# Antibody loop changes against an Alteromonadales phosphatase domain

A helical histidine stands out in this site, with charged side chains all around it. The target is a phosphotyrosine protein phosphatase I domain-containing protein from Alteromonadales, and the binder is an antibody Fv.

Target sequence: MNILFLCTANIQRSKTAEELFRAANKKHQYKSAGLSSKYVQKANSTLCNEEMLKWADRIYVFEQQHIDRIKEHTGDVYLPKITNLNIPDNYQYFQRELVLLLFEGTSLFH

Starting Fv: VH: QITLKESGPTLVKPTQTLTLTCTVSGFSVALYNINWIRQPPGKALEWLGVIRSDGEKYYNAAFMSRLTITKDNSKNQVVLTMNNMDPVDTATYYCARLNRLPSEDNKHYWGQGTLVTVSS VL: DIQMTQSPSSLSASVGDRVTITCKASQDDIEELAWYQQKPGKAPKLLIYDVSYRATGVPDRFSGSGYGTDFTFTISSLQPEDIATYFCQQGDSKPFTFGQGTKLEIK

Modelled complex:
């Protein structure tokens, strides 16, 4: 499957998820991106585009605001692919609790 | 091929109600948001409002008292109704799908526009 | 509402010139700043989105930059086909608002 992780800046949560599952489960393709151009530019990370949304078979987001932003720009067309992990912006890159929440919130650990 | 086309009267008298229909082909208005924008001759574009895929509506406060946007998903049509037209409402009216995420084509889809003249 | 003030209102330049157009927002922290090209009788065409990202198929002579309230649109080497009106738009807050436009002519 093609799996996309989206957060605001693509620094902590979505970047951790991409790198974690790329190592932990090699039978899928993984990408991550940010939804805010301001924070993506500041971080020199990857901005989400519609080609990524089309490429994905599954999209994981971390907060309701991420879903709301996708709906504002592209309507409901990608919503069936989206799962909200409900992981707040409280964790550092590869923080142990974040890693555990990612394993619990997804079925990608195998 | 994605297209949007505005249809309705091109001449309206002051105080009358304008009704414009946006007919969409190539995608479903049940899945995408449709905006209405107008441009008075020689002036800036003015955003009028949006009807979202789920039917939720947002209007520009400057027009909200006389503006209604509705849709019929089965006909793939979006309808603009504007009451109490005035000569200052003379403009080209557009419906548009404004997907701001990049795509392989220019990602914004605008109708050709229809000029509505309001005069006695 | 967020006002978008654009300058200059008109501009005349030669083929090959560098052209710069500015846009100022009435509120800070604008992220969804777009630039459009509009030719007579046509709907607007998106050139730049989110301040600095080129839309697909837009030539690399078109660029955008800026931060906060002050934004710049640049054509690095003007071509004859670039005759149009150019305007900015903010998408951060409804109602979405547009600059008054800059009419660009070739001298």
């Amino acid at each position: 499957m093609n799996i996309l992780f989206l957060c605001t800046a693509n620094i902590q949560r979505s970047k951790t998820a991409e790198e974690l599952f790329r190592a932990a489960n090699k039978k899928h393709q993984y990408k991550s991106a940010g939804l805010s151009s301001k924070y993506v530019q500041k971080a020199n990370s990857t901005l989400c585009n519609e080609e990524m949304l089309k490429w994905a078979d599954r999209i994981y987001v971390f907060e309701q605001q991420h879903i709301d932003r996708i709906k504002e720009h592209t309507g409901d067309v990608y919503l069936p692919k989206i799962t909200n992990l409900n992981i707040p912006d409280n964790y550092q890159y590869f923080q142990r609790e974040l890693v555990l929440l990612l394993f619990e919130g997804t079925s990608l650990f195998h | 091929q994605i297209t949007l086309k505005e249809s309705g009267p091109t001449l309206v008298k002051p105080t009358q109600t304008l009704t414009l229909t946006c007919t969409v082909s190539g995608f479903s208005v049940a899945l995408y948001n449709i905006n209405w924008i107008r441009q008075p001759p020689g002036k800036a574009l003015e955003w009028l409002g949006v009807i979202r895929s789920d039917g939720e509506k947002y209007y520009n406060a400057a027009f909200m008292s006389r503006l209604t946007i509705t849709k019929d998903n089965s006909k793939n049509q979006v309808v603009l109704t504007m009451n109490n037209m005035d000569p200052v409402d003379t403009a080209t009216y557009y419906c548009a799908r404004l997907n701001r995420l990049p795509s392989e084509d220019n990602k914004h889809y605008w109708g050709q526009g229809t000029l509505v003249t309001v005069s006695s | 509402d967020i006002q978008m003030t654009q300058s200059p209102s008109s501009l005349s330049a030669s083929v090959g010139d560098r052209v710069t157009i500015t846009c100022k927002a009435s509120q800070d922290d604008i992220e969804e700043l777009a630039w459009y090209q509009q030719k007579p009788g046509k709907a607007p065409k998106l050139l730049i989105y989110d301040v600095s990202y080129r839309a697909t198929g837009v030539p690399d002579r078109f660029s955008g930059s800026g931060y906060g309230t002050d934004f710049t649109f640049t054509i690095s080497s003007l071509q004859p086909e670039d005759i149009a009106t150019y305007f900015c738009q903010q998408g951060d807050s409804k109602p979405f608002t547009f600059g008054q436009g800059t009419k660009l002519e070739i001298k």

Nothing here is measured: the structures are predicted, and each effect on binding is a model's judgment of the interface. Numbering is sequential along each chain. H: and L: mark the binder's heavy and light chains, and residues without a prefix, such as that histidine, His73, are the target's. Each variant is built on and compared with the baseline, the best design so far.

## H:Arg52 to Tyr, H:Asp105 to Gly, L:Phe96 to Arg

This variant underperforms the starting design in silico. In the baseline, H:Arg52 of CDR-H2 forms a salt bridge with Glu72, L:Phe96 of CDR-L3 grazes the same glutamate, and H:Asp105 of CDR-H3 has no stable partner. The variant cannot be placed reliably, so contacts do not identify a cause.

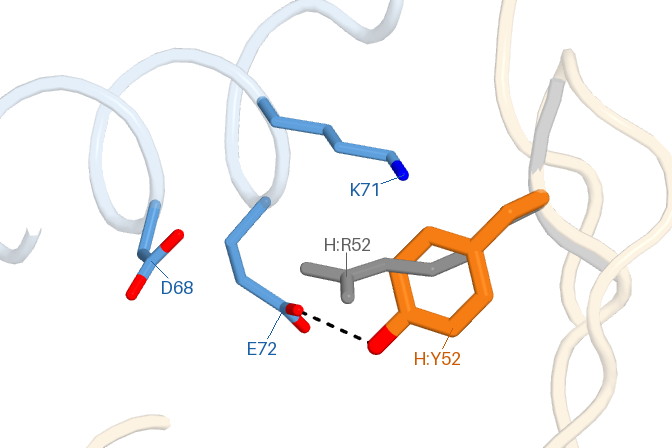
H:Arg52 to Tyr near Lys71 and Glu72, with the old side chain gray, the new one orange and target residues blue. Dashes in these pictures mark polar contacts in a single prediction; the description keeps to bonds found in a majority of the models.

## H:Ser53 to His, L:Asp29 to Gln, L:Ser52 to Tyr

The predicted loss is large. H:Ser53 of CDR-H2 hydrogen-bonds to Asp76, L:Asp29 of CDR-L1 pairs with Lys38, and L:Ser52 of CDR-L2 hydrogen-bonds to Gln41. Two rings replace small hydroxyl side chains and a charge disappears. Any of these could hurt, but there is no trustworthy complex to inspect.

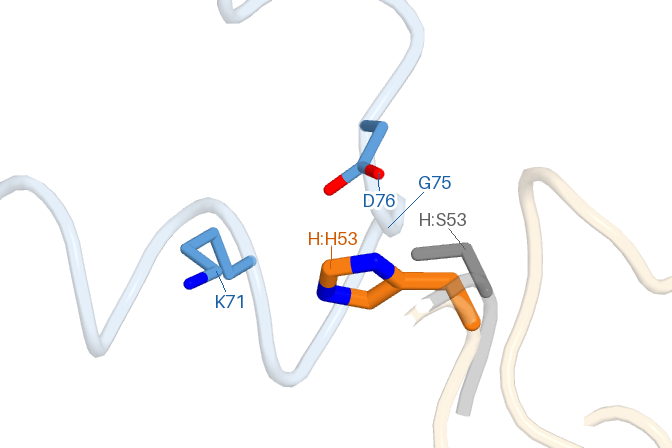
H:Ser53 to His beside Lys71, Gly75 and Asp76.

## H:Asn33 to Lys, L:Asp50 to Gln, L:Tyr53 to Val

In silico, this combination underperforms badly. H:Asn33 of CDR-H1 hydrogen-bonds to the backbone of Lys71 and Glu72, while in CDR-L2, L:Asp50 lies against Ser37 and L:Tyr53 covers Gln41 and Leu47. The new binding mode is unresolved, though lysine may be too long for those backbone bonds and valine too short to replace a ring.

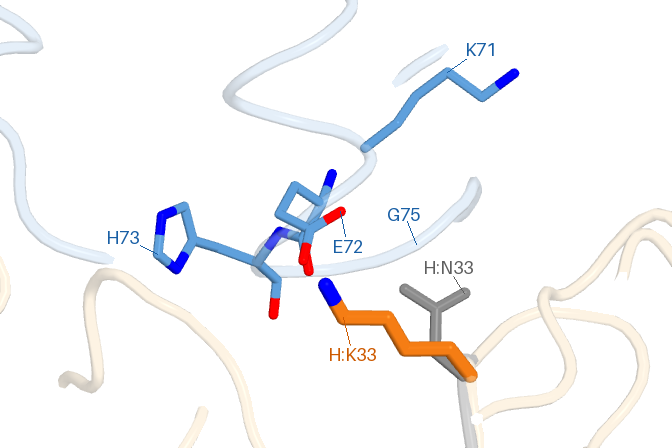
H:Asn33 to Lys near Lys71 and Glu72, with the variant laid onto the baseline pose.

## H:Leu101 to Asn, L:Phe96 to Ile

The pair gives a predicted loss. H:Leu101 of CDR-H3 rests against Asn49 and Thr74, and L:Phe96 sits at the edge of Glu72. Both changes reduce nonpolar surface and might loosen the fit, although the variant's placement is too uncertain to show it.

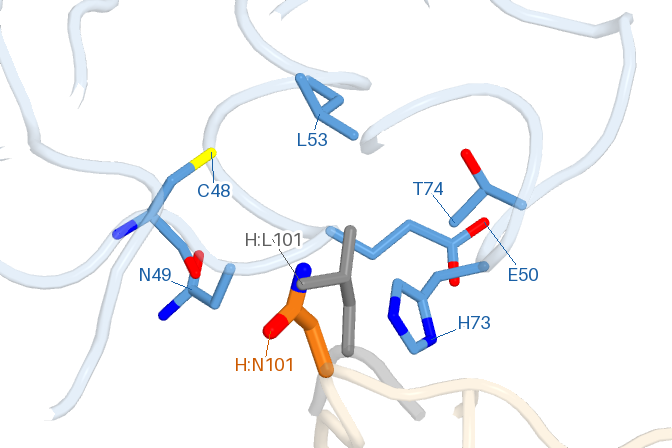
H:Leu101 to Asn among Asn49, His73 and Thr74.

## H:Arg52 to Tyr, H:Arg100 to His

Predicted binding is essentially unchanged, so the starting design remains the baseline. H:Tyr52 trades the Glu72 salt bridge for a hydrogen bond and lays its ring against Lys71 and Glu72. In CDR-H3, H:His100 keeps arginine's contact with His73 and adds a backbone hydrogen bond. The new contacts may roughly repay the lost charge pair.

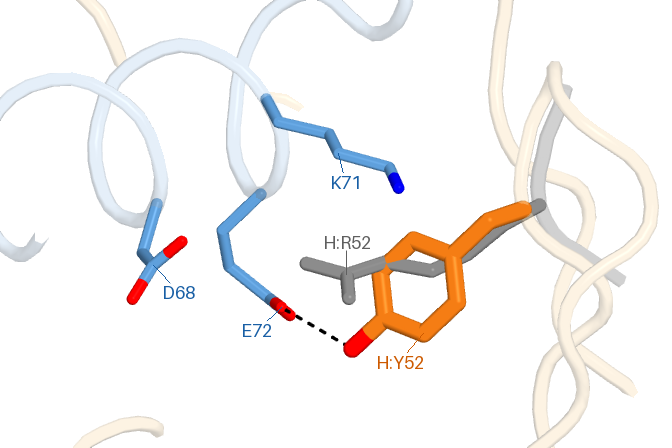
H:Arg52 to Tyr with Asp68, Lys71 and Glu72.

## H:Arg52 to Tyr, H:Ser53 to Gly, H:Arg100 to His

A large predicted gain makes this the new baseline. H:Tyr52 again lies on Lys71 and Glu72, and H:His100 now also bonds to His73 backbone to backbone. H:Gly53 gives up serine's hydrogen bonds to Asp76, but H:Asp54 gains a backbone hydrogen bond there. New salt bridges join H:Glu56 to Lys71 and L:Asp50 to Arg69.

Only the glycine separates this variant from the previous one, so it earns the credit in this background. Its small size and backbone freedom probably let CDR-H2 settle more favorably.

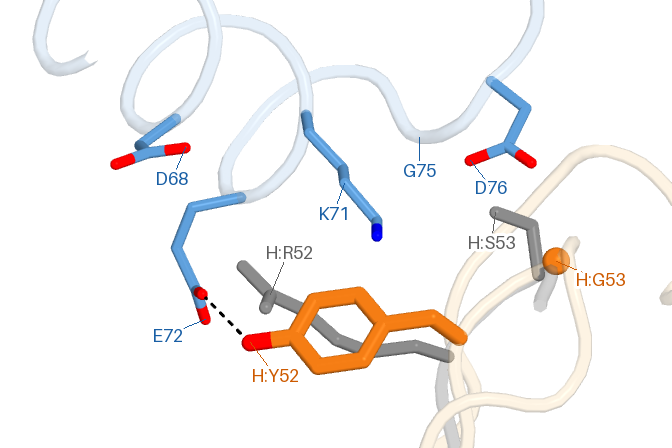
H:Arg52 to Tyr and H:Ser53 to Gly beside Lys71, Glu72 and Asp76.

## H:Pro102 to Leu, H:Glu104 to His

These CDR-H3 changes underperform in silico. H:Pro102 contacts Leu47 and Asn49 and shares a backbone hydrogen bond with Glu50, whereas leucine only brushes Glu50. Histidine removes the like-charge pairing of H:Glu104 with Glu51 but also loses their backbone hydrogen bond, and H:Tyr52 stops packing against Glu72. The loop's shape may matter more than relief of that repulsion.

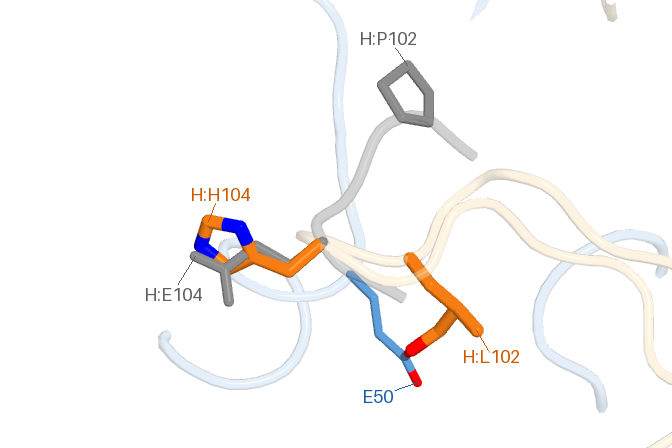
H:Pro102 to Leu and H:Glu104 to His near Glu50, with the old binder laid onto the new pose.

## H:Gly53 to Gln, H:Asn99 to Tyr, L:Asp50 to Thr

Here the model predicts a large loss. In the baseline, H:Gly53 skims Asp76, H:Asn99 of CDR-H3 sits against His73 and Thr74 and bonds to the His73 backbone, and L:Asp50 engages Ser37 and Arg69. No dependable pose emerges. Crowding by the larger heavy-chain residues is plausible, as is loss of the Arg69 salt bridge.

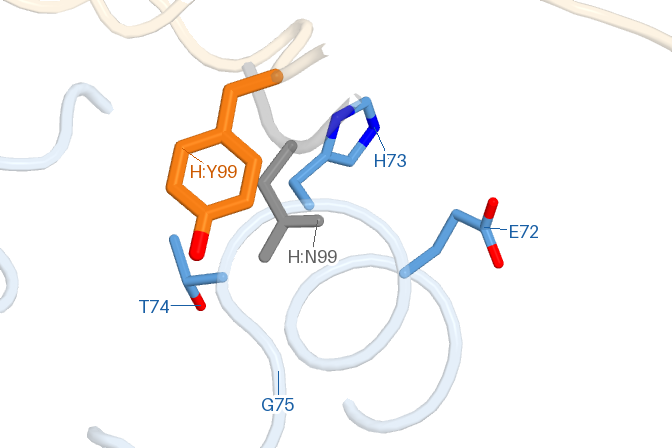
H:Asn99 to Tyr beside His73 and Thr74.

## H:Tyr52 to Arg, H:Gly53 to Ser, H:His100 to Tyr

The variant underperforms by a wide margin in silico. H:Arg52 ends up near the like charge of Lys71, without tyrosine's hold on Glu72. H:Ser53 regains a hydrogen bond to Asp76 as H:Asp54 loses its own. H:Tyr100 still touches His73, but neither it nor L:Glu32 now hydrogen-bonds there. This fits the earlier preference for glycine, though all three changes may contribute.

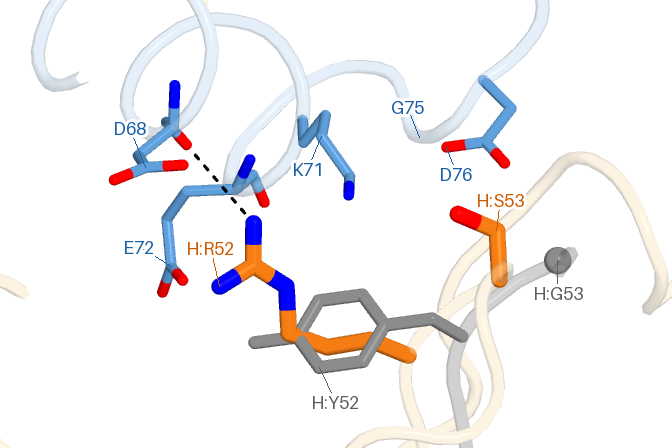
H:Tyr52 to Arg and H:Gly53 to Ser with Lys71, Glu72 and Asp76.

## H:Asn99 to Gln, H:Pro102 to Gln

The two glutamines are about neutral in silico and are not kept. H:Gln99 loosens its contact with His73 and Thr74. H:Gln102 loses proline's packing but, unlike the earlier leucine, retains the backbone bond to Glu50, which may explain the tolerance. Arg69 also switches partners from L:Asp50 to L:Glu31.

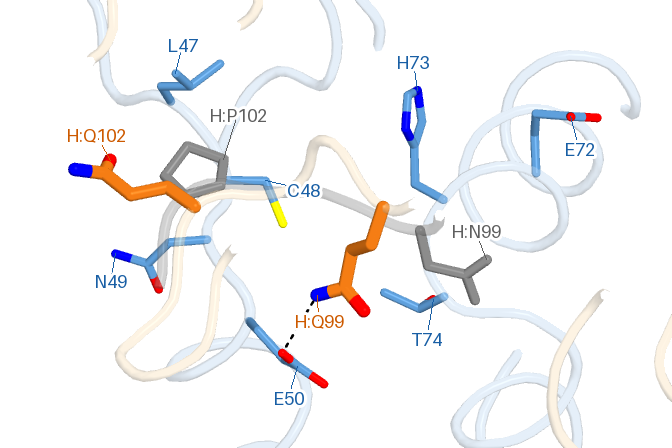
H:Asn99 to Gln and H:Pro102 to Gln among Asn49, Glu50, His73 and Thr74.

## H:Leu31 to His, H:Asn99 to His, L:Tyr53 to Phe

This set outperforms the baseline in silico and replaces it. In CDR-H1, H:His31 keeps leucine's backbone bond to Asp76 and exchanges contact with Val77 for packing and another hydrogen bond on Asp76. H:Asp54 loses both its bond to Asp76 and its unfavorable closeness to that acid. H:His99 stays against His73 and Thr74 without the backbone bond, and L:Phe53 covers Ser37 and Leu47 as tyrosine does. A donor facing Asp76 is an attractive explanation, but it is not tested alone.

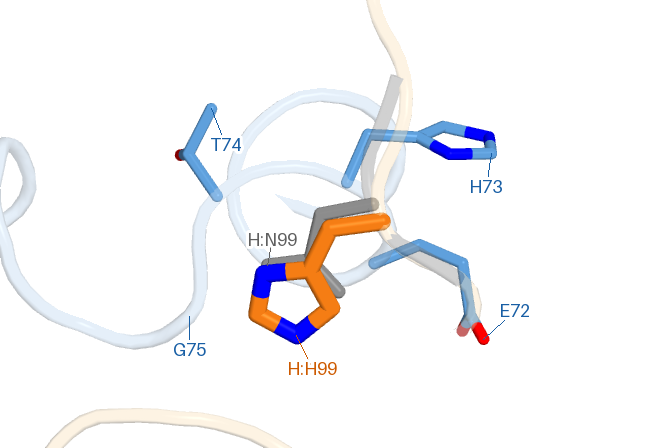
H:Asn99 to His beside His73 and Thr74.

## H:Asp54 to Asn, H:Leu98 to Pro, H:Ser103 to Phe

A large predicted loss follows. Neutral H:Asn54 gives up the Lys71 salt bridge and contacts Asp76, where H:His31 loses its packing and side-chain hydrogen bond. In CDR-H3, H:Pro98 remains as peripheral as leucine but may distort the loop, and H:His99 comes off His73. H:Phe103 meets Glu50 more fully than serine does, apparently without compensating.

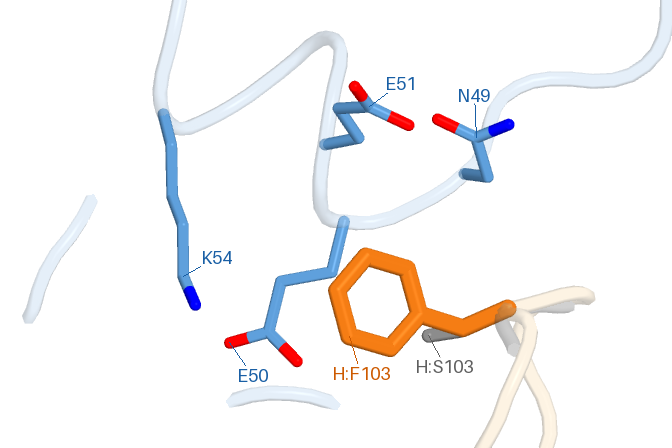
H:Ser103 to Phe near Glu50, Glu51 and Lys54.

## H:Tyr52 to Trp, H:Ser103 to Arg, L:Ser52 to Lys

All three together underperform severely in silico. H:Tyr52 fits against Lys71 and Glu72, while H:Ser103 only skirts Glu50 and Glu51, as L:Ser52 does Gln41. Every replacement is bulkier, and tryptophan lacks tyrosine's hydroxyl. With no convincing complex, crowding remains a guess.

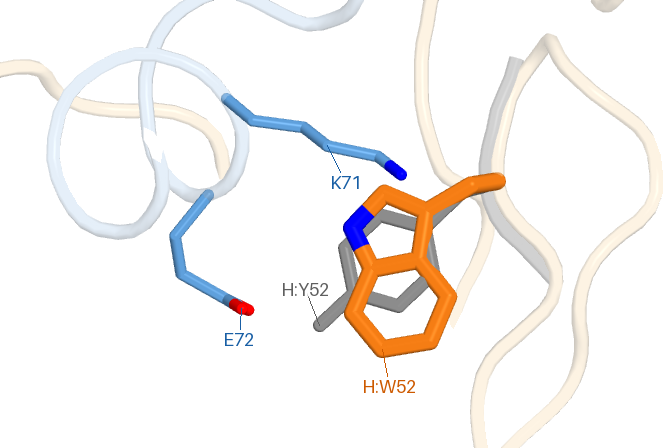
H:Tyr52 to Trp at Lys71 and Glu72, with the variant laid onto the baseline pose.

## H:His99 to Asn, H:His100 to Tyr, L:Phe96 to Tyr

The result is a predicted loss. H:Asn99 sits more loosely on His73 and Thr74, and H:His31 loses its packing against Asp76. Yet H:Tyr100 preserves the His73 contacts and L:Tyr96 adds a hydrogen bond to Glu72, so the contacts give no clear explanation.

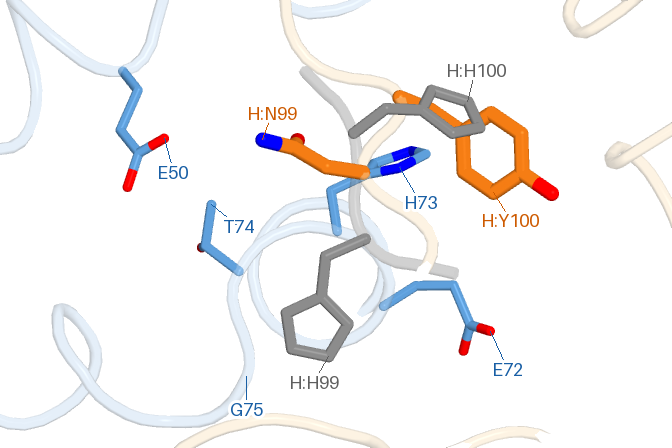
H:His99 to Asn and H:His100 to Tyr around Glu50, His73 and Thr74.

## H:His99 to Asn, H:His108 to Asp

This pair brings a predicted gain, and both changes enter the baseline. H:Asn99 leaves Thr74, stays against His73 and hydrogen-bonds to Glu50. Neither H:His108 nor H:Asp108, at the base of CDR-H3, holds the target steadily, but the adjacent H:Lys107 gains a salt bridge with Glu50. H:Leu101 also closes on His73, and H:Glu104 on Glu51. The aspartate may organize the loop indirectly, although neither change is isolated.

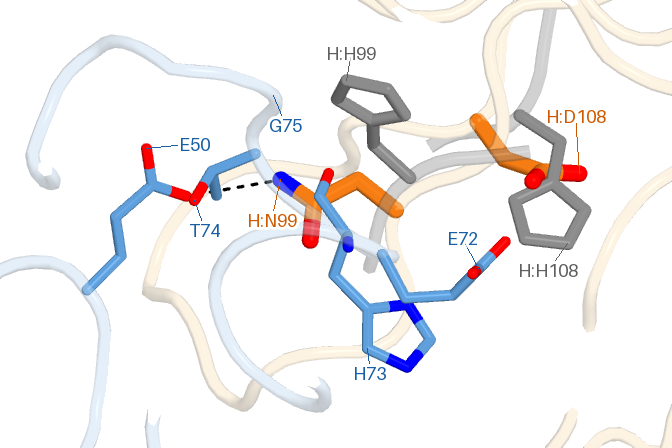
H:His99 to Asn and H:His108 to Asp with Glu50, His73 and Thr74.

## H:Asp54 to Gly, H:Leu98 to Ala, L:Phe96 to Thr

Trimming these side chains produces a large predicted loss. It removes the H:Asp54 charge that pairs with Lys71, the L:Phe96 ring now resting on Glu72, and leucine bulk that may support CDR-H3. The model finds no reliable arrangement, so their shares are unknown.

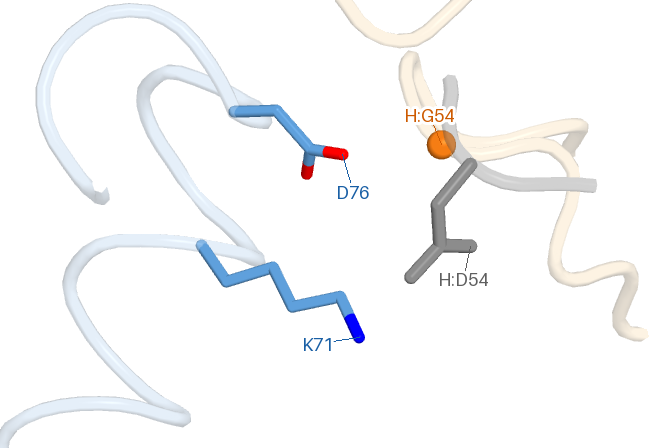
H:Asp54 to Gly near Lys71 and Asp76.

## H:Asn33 to Asp, L:Asp29 to Asn, L:Phe53 to Leu

The variant strongly underperforms in silico. Aspartate cannot donate hydrogen bonds to the Lys71 and Glu72 backbone as H:Asn33 can, L:Asn29 cannot form the Lys38 salt bridge, and L:Leu53 offers Ser37 and Leu47 less surface. These are chemical inferences, since the pose is uncertain.

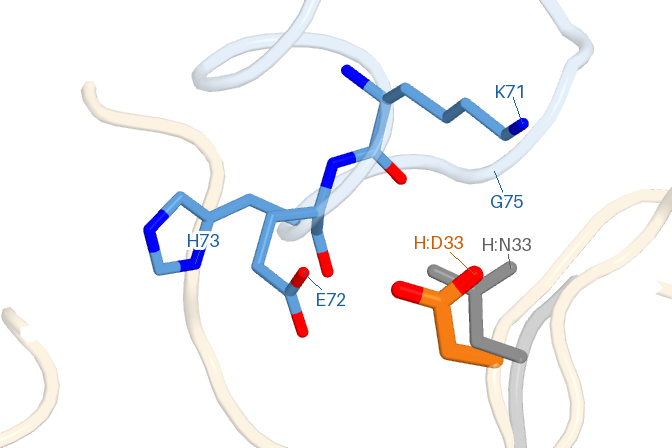
H:Asn33 to Asp near Lys71 and Glu72, with the variant laid onto the baseline pose.

## H:Ser103 to Gly, H:Asp105 to Tyr

The prediction is about level, and the baseline stands. Glycine loses the hydrogen bond from H:Ser103 to Glu51, while H:Tyr105 spreads over Glu50, Glu51 and Lys54, where aspartate hardly reaches Glu51. H:Lys107 loses both its Glu50 salt bridge and its closeness to positive Lys54. These effects appear to cancel.

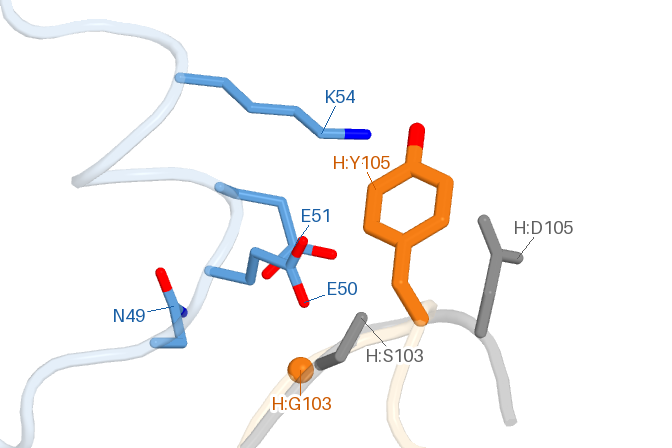
H:Ser103 to Gly and H:Asp105 to Tyr beside Glu50, Glu51 and Lys54.

## The changes carried forward

The best design carries H:Leu31 to His, H:Arg52 to Tyr, H:Ser53 to Gly, H:Arg100 to His, H:His108 to Asp and L:Tyr53 to Phe. It far outperforms the start in silico, and its interface is confidently predicted.

Final Fv: VH: QITLKESGPTLVKPTQTLTLTCTVSGFSVAHYNINWIRQPPGKALEWLGVIYGDGEKYYNAAFMSRLTITKDNSKNQVVLTMNNMDPVDTATYYCARLNHLPSEDNKDYWGQGTLVTVSS VL: DIQMTQSPSSLSASVGDRVTITCKASQDDIEELAWYQQKPGKAPKLLIYDVSFRATGVPDRFSGSGYGTDFTFTISSLQPEDIATYFCQQGDSKPFTFGQGTKLEIK

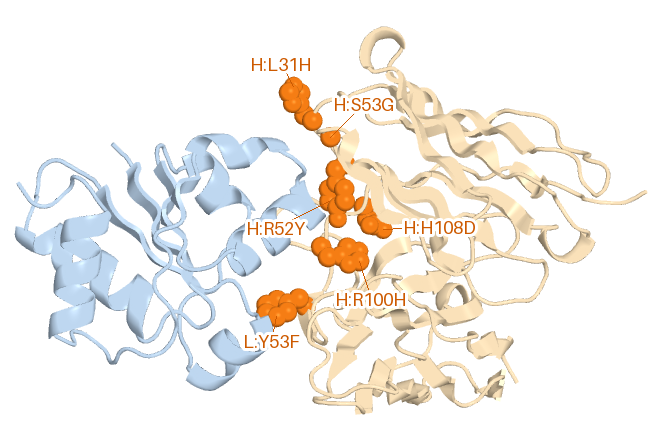
The whole final complex, with the target pale blue, the binder pale orange and side chains that differ from the start as orange spheres.

## What the predictions favor

Along Lys71 to Asp76, the predictions favor a close heavy-chain fit: an amide at H:Asn33 for the target backbone, a hydrogen-bonding ring at H:Tyr52, and H:His31 and H:His100 facing Asp76 and His73. The clearest single preference is H:Gly53 over serine, despite its weaker direct contact.

The modelled interface meets the target's basic residues with acids: H:Asp54 and H:Glu56 for Lys71, L:Glu32 and L:Asp50 for Arg69, and L:Asp29 for Lys38. L:Lys94 answers Glu72, and the ring of L:Phe53 covers Ser37 and Leu47. CDR-H3 holds Glu50 and Glu51 through backbone bonds at H:Pro102 and H:Glu104, supported by polar H:Asn99 and positive H:Lys107.

The predictions argue against adding bulk at H:Tyr52 or H:Gly53, putting a charge at H:Asn33, neutralizing H:Asp54, L:Asp29 or L:Asp50, and disturbing the CDR-H3 backbone bonds to Glu50 and Glu51. Those cautions come from combined changes, so each is less certain than the preference for glycine.